# Reading antibody substitutions against a flagellar FlbD family protein

The target is a flagellar FlbD family protein from Ruminococcus: YTTEKEKCQMEITLTDMDGIRFQVATALIKEFHARGDHTEVRLFDGSRFGVREAPAEILNKISEVSNETA

The starting antibody Fv, with heavy (H:) and light (L:) chains each numbered sequentially: VH: DVKLVESGGGLVKLGGSLKLSCAASGFTFSDYDMSWVRQTPEKRLELVAVIKKDGSEKYYPDTVKGRFTISRDNAQNTLYLQMSSLKSEDTALYYCARGGRTYPGGFYYWGQGTTLTVSS VL: DVVMTQTPLSLPVSLGDQASISCRSSQSVVDSDGNTNLHWYLQKPGQSPKLLIYKVVIRLSGVPDRFSGSGSGTDFTLKISRVEAEDLGVYFCSQYTNNLTTFGGGTKLEIK

The predicted pose of the binder on its target:
């Protein structure tokens, strides 16, 4: 349950390379690609960071929060 | 659990010297850049030294360059800050902080700090 | 050195208000790899600073979703949609370029 004006963005939880969890709005994610032992996530502003989740996991998380808004 | 414990603070005269230590535990110390960040009585935060994880590079703002030296002993999991030619402006709470691999220049883990007071 | 200017210095609020804190840099804080290394901290009385948000928009777990960051270039904002008592304290922004971190001067969020 959300307040529509205050929570208009869907977020997913990812894990950084130090094992620390964080949230990022799905609308800000431009792309992500496997890079050896991690996935590099790139935001539309050009920032990038490594996460422990595989690309398929990230796709699943995005799909899950998109379906929850319907 | 990651812990950072600073020690060695105290009261020092103008022009004096003091060495701070930070004992690190709960993580592989040699994998992380480390920093000293101070908080002045006016509550301003200032990074005063950074050392790369292997000790190969050290960086200082102009306010302390030439007077402060950061060092580390990766075998003992200890970070140091040697301070000399101390000025009244150096009075502050000095934190040991761990650099993140994910957030360059950002600090997720901080110690509790150790206080340096510089008196005339 | 990159100077970080926060406004306001003090932000008195009533509980439940929206709060908005500005951080402006003297030059671009986008690094050569395209990362914007702009971070936000909260320091409560008697505690060390706590990292809330990094790279403008990434919120750490345990930080309530009423916190959000935005901005680009040299102008950045931290918003709190409904201030709670646990949110009171001093907020700092920071940036990282040229191997050095610089902090904003802080914004005290306090009850009217």

Every structure and binding outcome here comes from computation, and none from experiment.

## H:F29→I + L:N35→Y

Would H:F29→I + L:N35→Y tighten or loosen the grip on the target? It is predicted to loosen it greatly, so the starting design remains the reference. L:N35, in CDR-L1, hydrogen-bonds to the backbone of target R48, while H:F29 has no lasting target contact. Tyrosine may be too bulky to replace L:N35, but the new complex cannot be modelled reliably, and either substitution could be responsible.

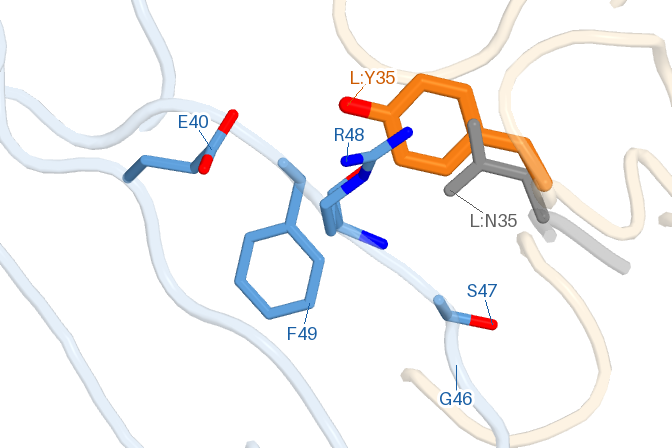
L:N35→Y near target G46, S47 and R48, with the old side chain gray, the new one orange and target residues blue. Each close-up shows one of several predicted models, with close polar atoms joined by dashes; the text follows the consensus of the predictions, so the two can differ.

## L:G34→P

How would you describe the impact of L:G34→P on binding? Strongly negative, by prediction, and the reference stands. The backbone hydrogen bond between L:G34 and target S47 gives way to glancing contacts with target R42, G46 and S47. Proline restricts the backbone, which probably suits this loop poorly.

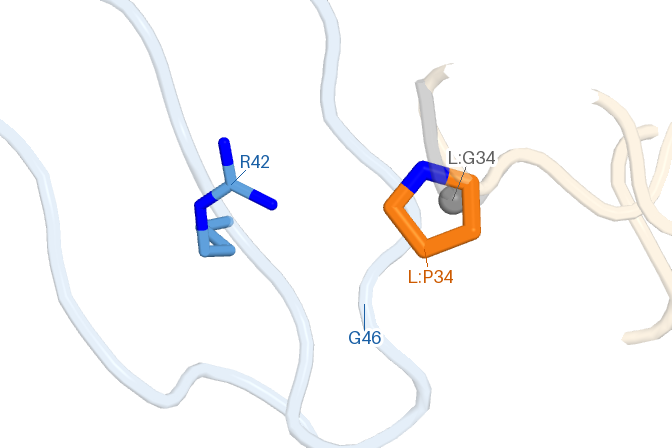
L:G34→P beside target R42 and G46.

## H:T102→G + L:S61→D

How would H:T102→G + L:S61→D change the interaction with the target? It is predicted to strengthen it, and this design becomes the reference. In CDR-L2, L:D61 keeps serine's hydrogen bonds to target Q23 and, backbone to backbone, to R21, and adds a salt bridge with R21. In CDR-H3, glycine gives up threonine's packing against target D16. The new charge pair may help, but so may the more flexible heavy loop.

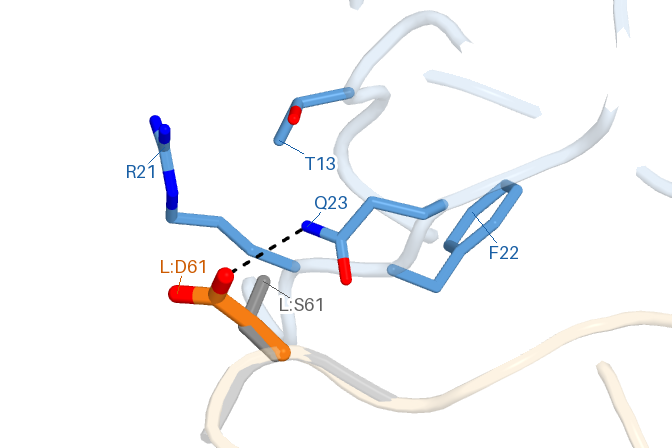
L:S61→D with target R21, F22 and Q23.

## L:N35→Y + L:L60→I + L:D61→S

Would L:N35→Y + L:L60→I + L:D61→S tighten or loosen the grip? The modelled grip loosens sharply, and the design is dropped. No dependable bound arrangement emerges. L:L60 only grazes the target in the reference, whereas L:N35 bonds to the target R48 backbone and L:D61 pairs with target R21. A second setback involving L:Y35 casts suspicion on that ring without isolating it.

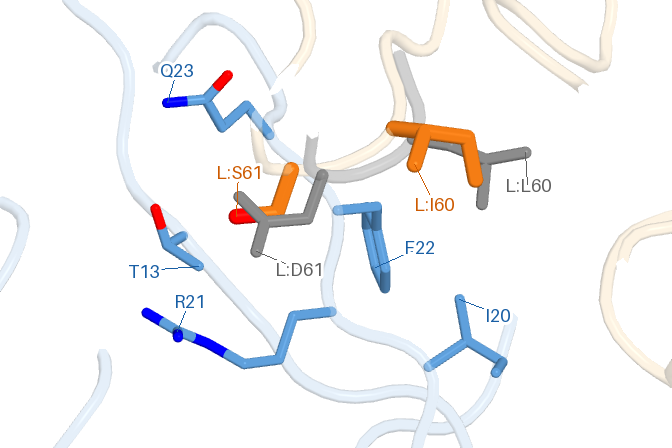
L:D61→S + L:L60→I along target I20, R21, F22 and Q23.

## H:Y108→A + H:Y109→K + L:D33→I

What impact would H:Y108→A + H:Y109→K + L:D33→I have on binding? A very negative one is predicted, leaving the reference unchanged. H:Y108 rests against target I20, while H:Y109 only brushes it and L:D33 skims target G46 and R48. Alanine plausibly removes useful hydrophobic cover, but the antibody's new placement is too uncertain to confirm this.

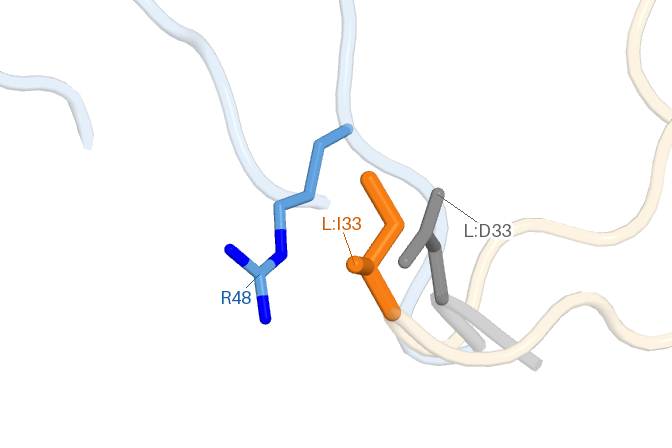
L:D33→I near target R48.

## H:Y109→F + L:G34→P

How would H:Y109→F + L:G34→P change the interaction? It is expected to weaken it greatly, so neither substitution is kept. H:F109 gains packing against target I20, and L:P34 this time retains the backbone bond to target S47. These contacts do not explain the loss, though proline's earlier result makes it the likelier cause.

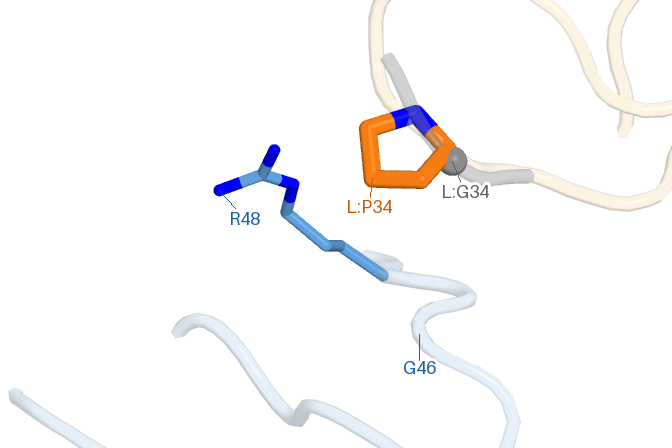
L:G34→P with target G46 and R48.

## L:I58→L

Would L:I58→L tighten or loosen the hold on the target? Tighten it, in the prediction, making this the reference. L:I58 lies against target F22 and F49, and leucine reaches V24 as well. Moving the branch farther from the backbone apparently fits this hydrophobic patch better. The gain comes even though H:R98 loses its salt bridge with target D18.

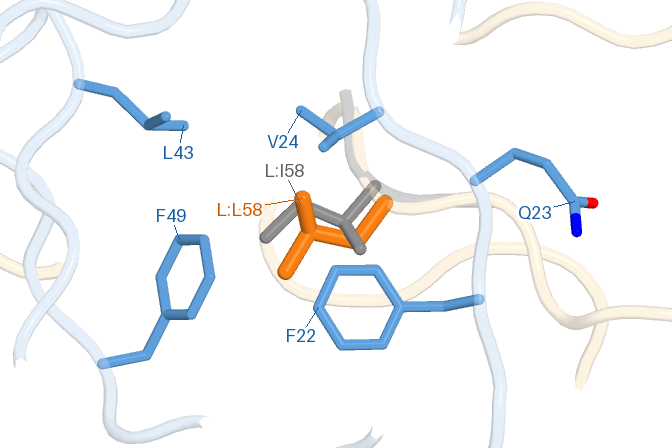
L:I58→L among target F22, V24, L43 and F49.

## H:Y109→I

How would you describe the impact of H:Y109→I on binding? Negligible, as computed, so the reference keeps tyrosine. Its faint contact with target I20 disappears, as does the hydrogen bond from H:Y32 to target D18. H:Y109 seems peripheral to the interface.

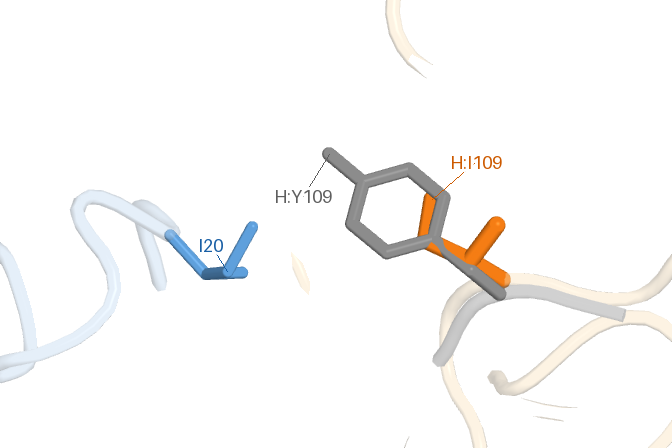
H:Y109→I near target I20.

## H:Y103→F + L:L60→M

How would H:Y103→F + L:L60→M change the interaction? The prediction is that it hardly would, and the reference stays. Methionine settles against target I20, which L:L60 only grazes. H:F103 keeps a light touch on target D16 but loses that on I20. These small shifts may matter little or cancel out.

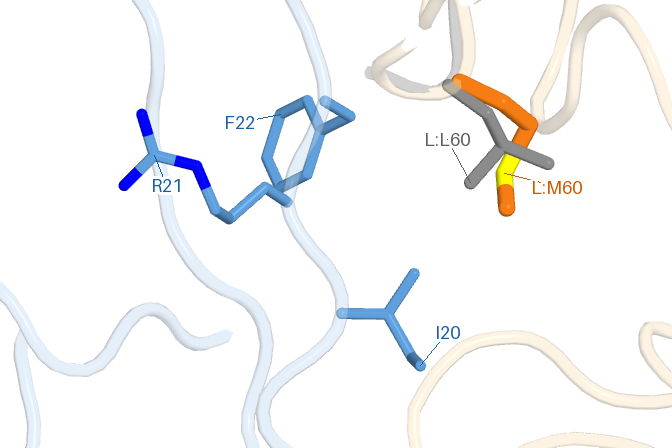
L:L60→M with target I20, R21 and F22.

## H:Y108→W + L:R59→T + L:D61→E

Would H:Y108→W + L:R59→T + L:D61→E tighten or loosen the grip? It is predicted to loosen it severely, and nothing carries forward. L:T59 keeps the backbone bond to target Q23 but loses arginine's salt bridge with target E11. L:E61 still pairs with target R21 but no longer bonds to Q23. H:W108 still covers target I20, while H:Y32 loses its bond to target D18. Losing the E11 pairing is a plausible cause, though not an isolated one.

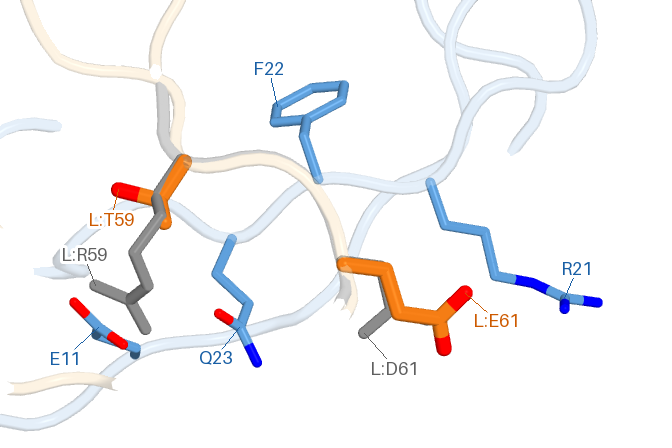
L:D61→E + L:R59→T with target E11, R21 and Q23.

## L:N35→Q + L:T36→I + L:Y54→K

What impact would L:N35→Q + L:T36→I + L:Y54→K have on binding? A positive one, by prediction, and all three enter the reference. The longer L:Q35 bonds to the backbone of target G46 as well as R48, and packs against S47 and R48. L:I36 remains marginal. In the framework, L:K54 preserves tyrosine's packing against target F22 and adds a salt bridge with D16, a dual role suited to lysine's hydrocarbon stem and charged tip. Target D18 also regains H:R98 and accepts a hydrogen bond from H:Y103. The credit belongs to the group.

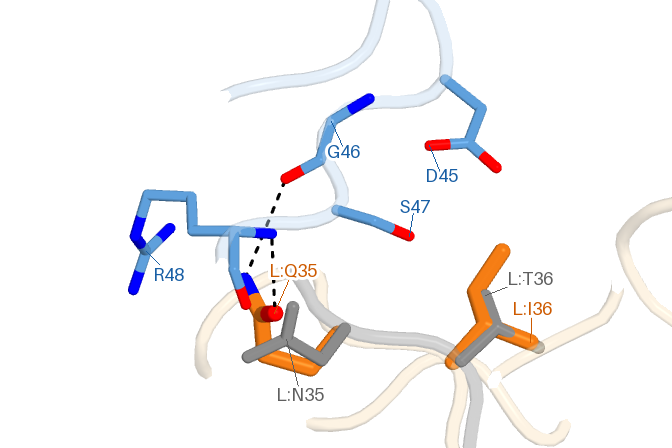
L:N35→Q + L:T36→I beside target D45, G46, S47 and R48.

## L:K54→Y + L:L58→I

How would L:K54→Y + L:L58→I change the interaction? It would greatly weaken the modelled interaction, so the reference holds. Tyrosine forfeits the salt bridge with target D16, and isoleucine trades target V24 for L43. H:R98 and H:Y103 also lose their bonds to target D18, and a new bond from L:K55 to the target R48 backbone does not compensate. Both reversals may contribute.

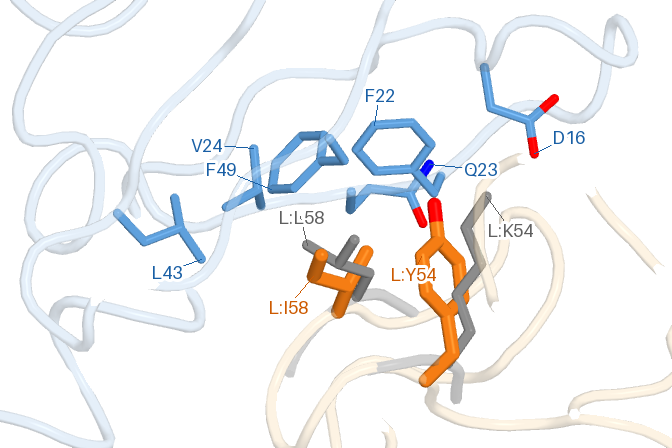
L:L58→I + L:K54→Y with target D16, F22, V24, L43 and F49.

## L:G34→K

Would L:G34→K tighten or loosen the grip? Neither, according to the prediction, and glycine stays. In this reference L:G34 only skirts target D45, G46 and S47, and lysine likewise just brushes the latter two. There appears to be room for a long side chain, but little for it to hold.

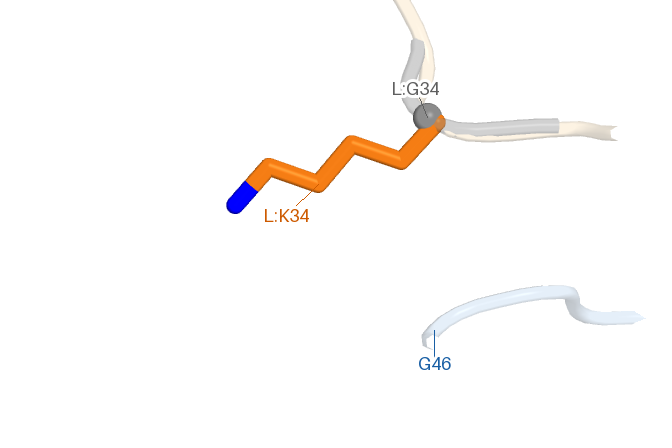
L:G34→K near target G46.

## L:L58→H + L:D61→S

How would you describe the impact of L:L58→H + L:D61→S on binding? Strongly negative, as modelled, and the design is set aside. Histidine keeps leucine's partners and bonds to the target Q23 backbone, but places a polar ring in a hydrophobic patch. Serine loses the target R21 salt bridge and Q23 hydrogen bond. Despite added packing on target I20, L:V57 leaves target L28, and H:R98 and H:Y103 release target D18. Burying histidine may be costly, though its share is unresolved.

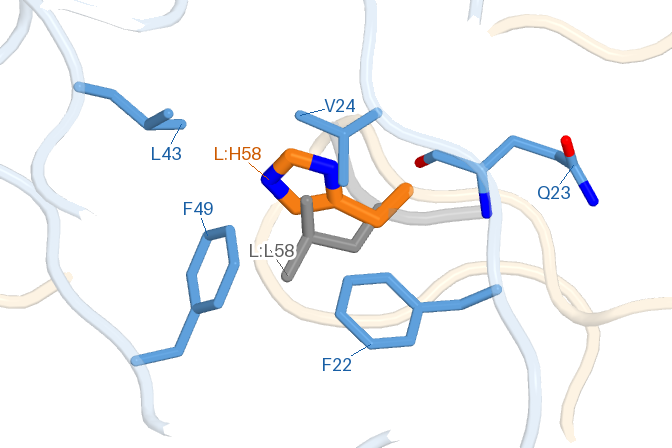
L:L58→H among target F22, Q23, V24 and F49.

## L:G34→N

How would L:G34→N change the interaction? No real change is predicted, so the reference is retained. Asparagine merely grazes target G46. With lysine also tolerated, proline's trouble probably lies in its backbone constraint, although it was tried in earlier references where this loop bonds differently.

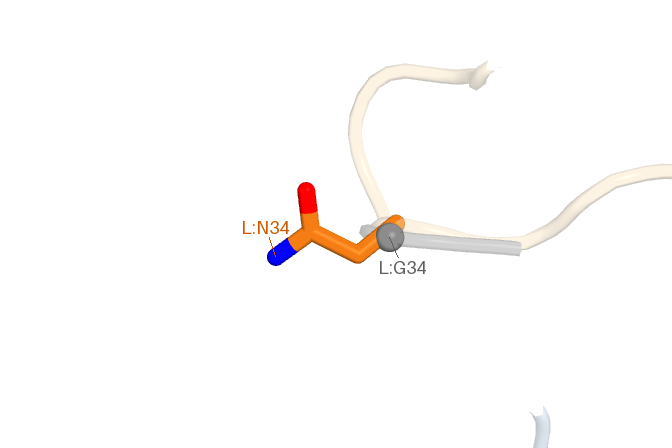
L:G34→N, with no target residue near enough to draw.

## L:D61→V

Would L:D61→V tighten or loosen the grip? Neither, as computed, and the reference keeps aspartate. Valine loses the target R21 salt bridge and Q23 hydrogen bond, but keeps the backbone bond and packing with R21 and adds packing against F22. Hydrophobic contact may offset the polar losses, so a negative charge appears optional here.

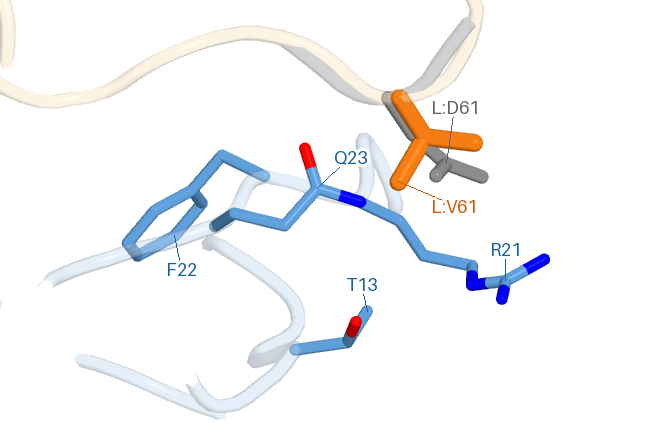
L:D61→V with target R21, F22 and Q23.

## What the predictions favor

The best design carries H:T102→G + L:N35→Q + L:T36→I + L:Y54→K + L:I58→L + L:S61→D. It is predicted to bind far better than the start, with a confidently modelled interface.

Its sequence: VH: DVKLVESGGGLVKLGGSLKLSCAASGFTFSDYDMSWVRQTPEKRLELVAVIKKDGSEKYYPDTVKGRFTISRDNAQNTLYLQMSSLKSEDTALYYCARGGRGYPGGFYYWGQGTTLTVSS VL: DVVMTQTPLSLPVSLGDQASISCRSSQSVVDSDGQINLHWYLQKPGQSPKLLIKKVVLRLDGVPDRFSGSGSGTDFTLKISRVEAEDLGVYFCSQYTNNLTTFGGGTKLEIK

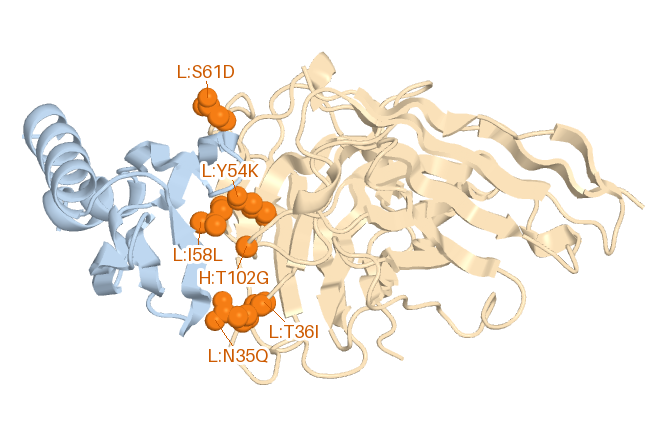
The final complex, with the target pale blue, the binder pale orange and side chains that differ from the start as orange spheres.

The predictions favor a binder that lays CDR-L2 along the target strand, with L:R59 and L:D61 bonding to the backbone of target Q23 and R21. Leucine at L:58, against target F22, V24 and F49, is the only substitution to show a gain alone. Around it, the favored design pairs L:R59 with target E11, L:K54 with target D16, and H:R98 and H:R101 with target D18. L:Q35 offers an amide to the target G46 and R48 backbone, and the H:Y108 ring covers target I20. L:61 accepts either aspartate or valine.

The clearest thing to avoid is proline at L:34. Tyrosine at L:35, histidine at L:58, threonine at L:59 and alanine at H:108 also look unfavorable in the predictions, though each appears only alongside other substitutions.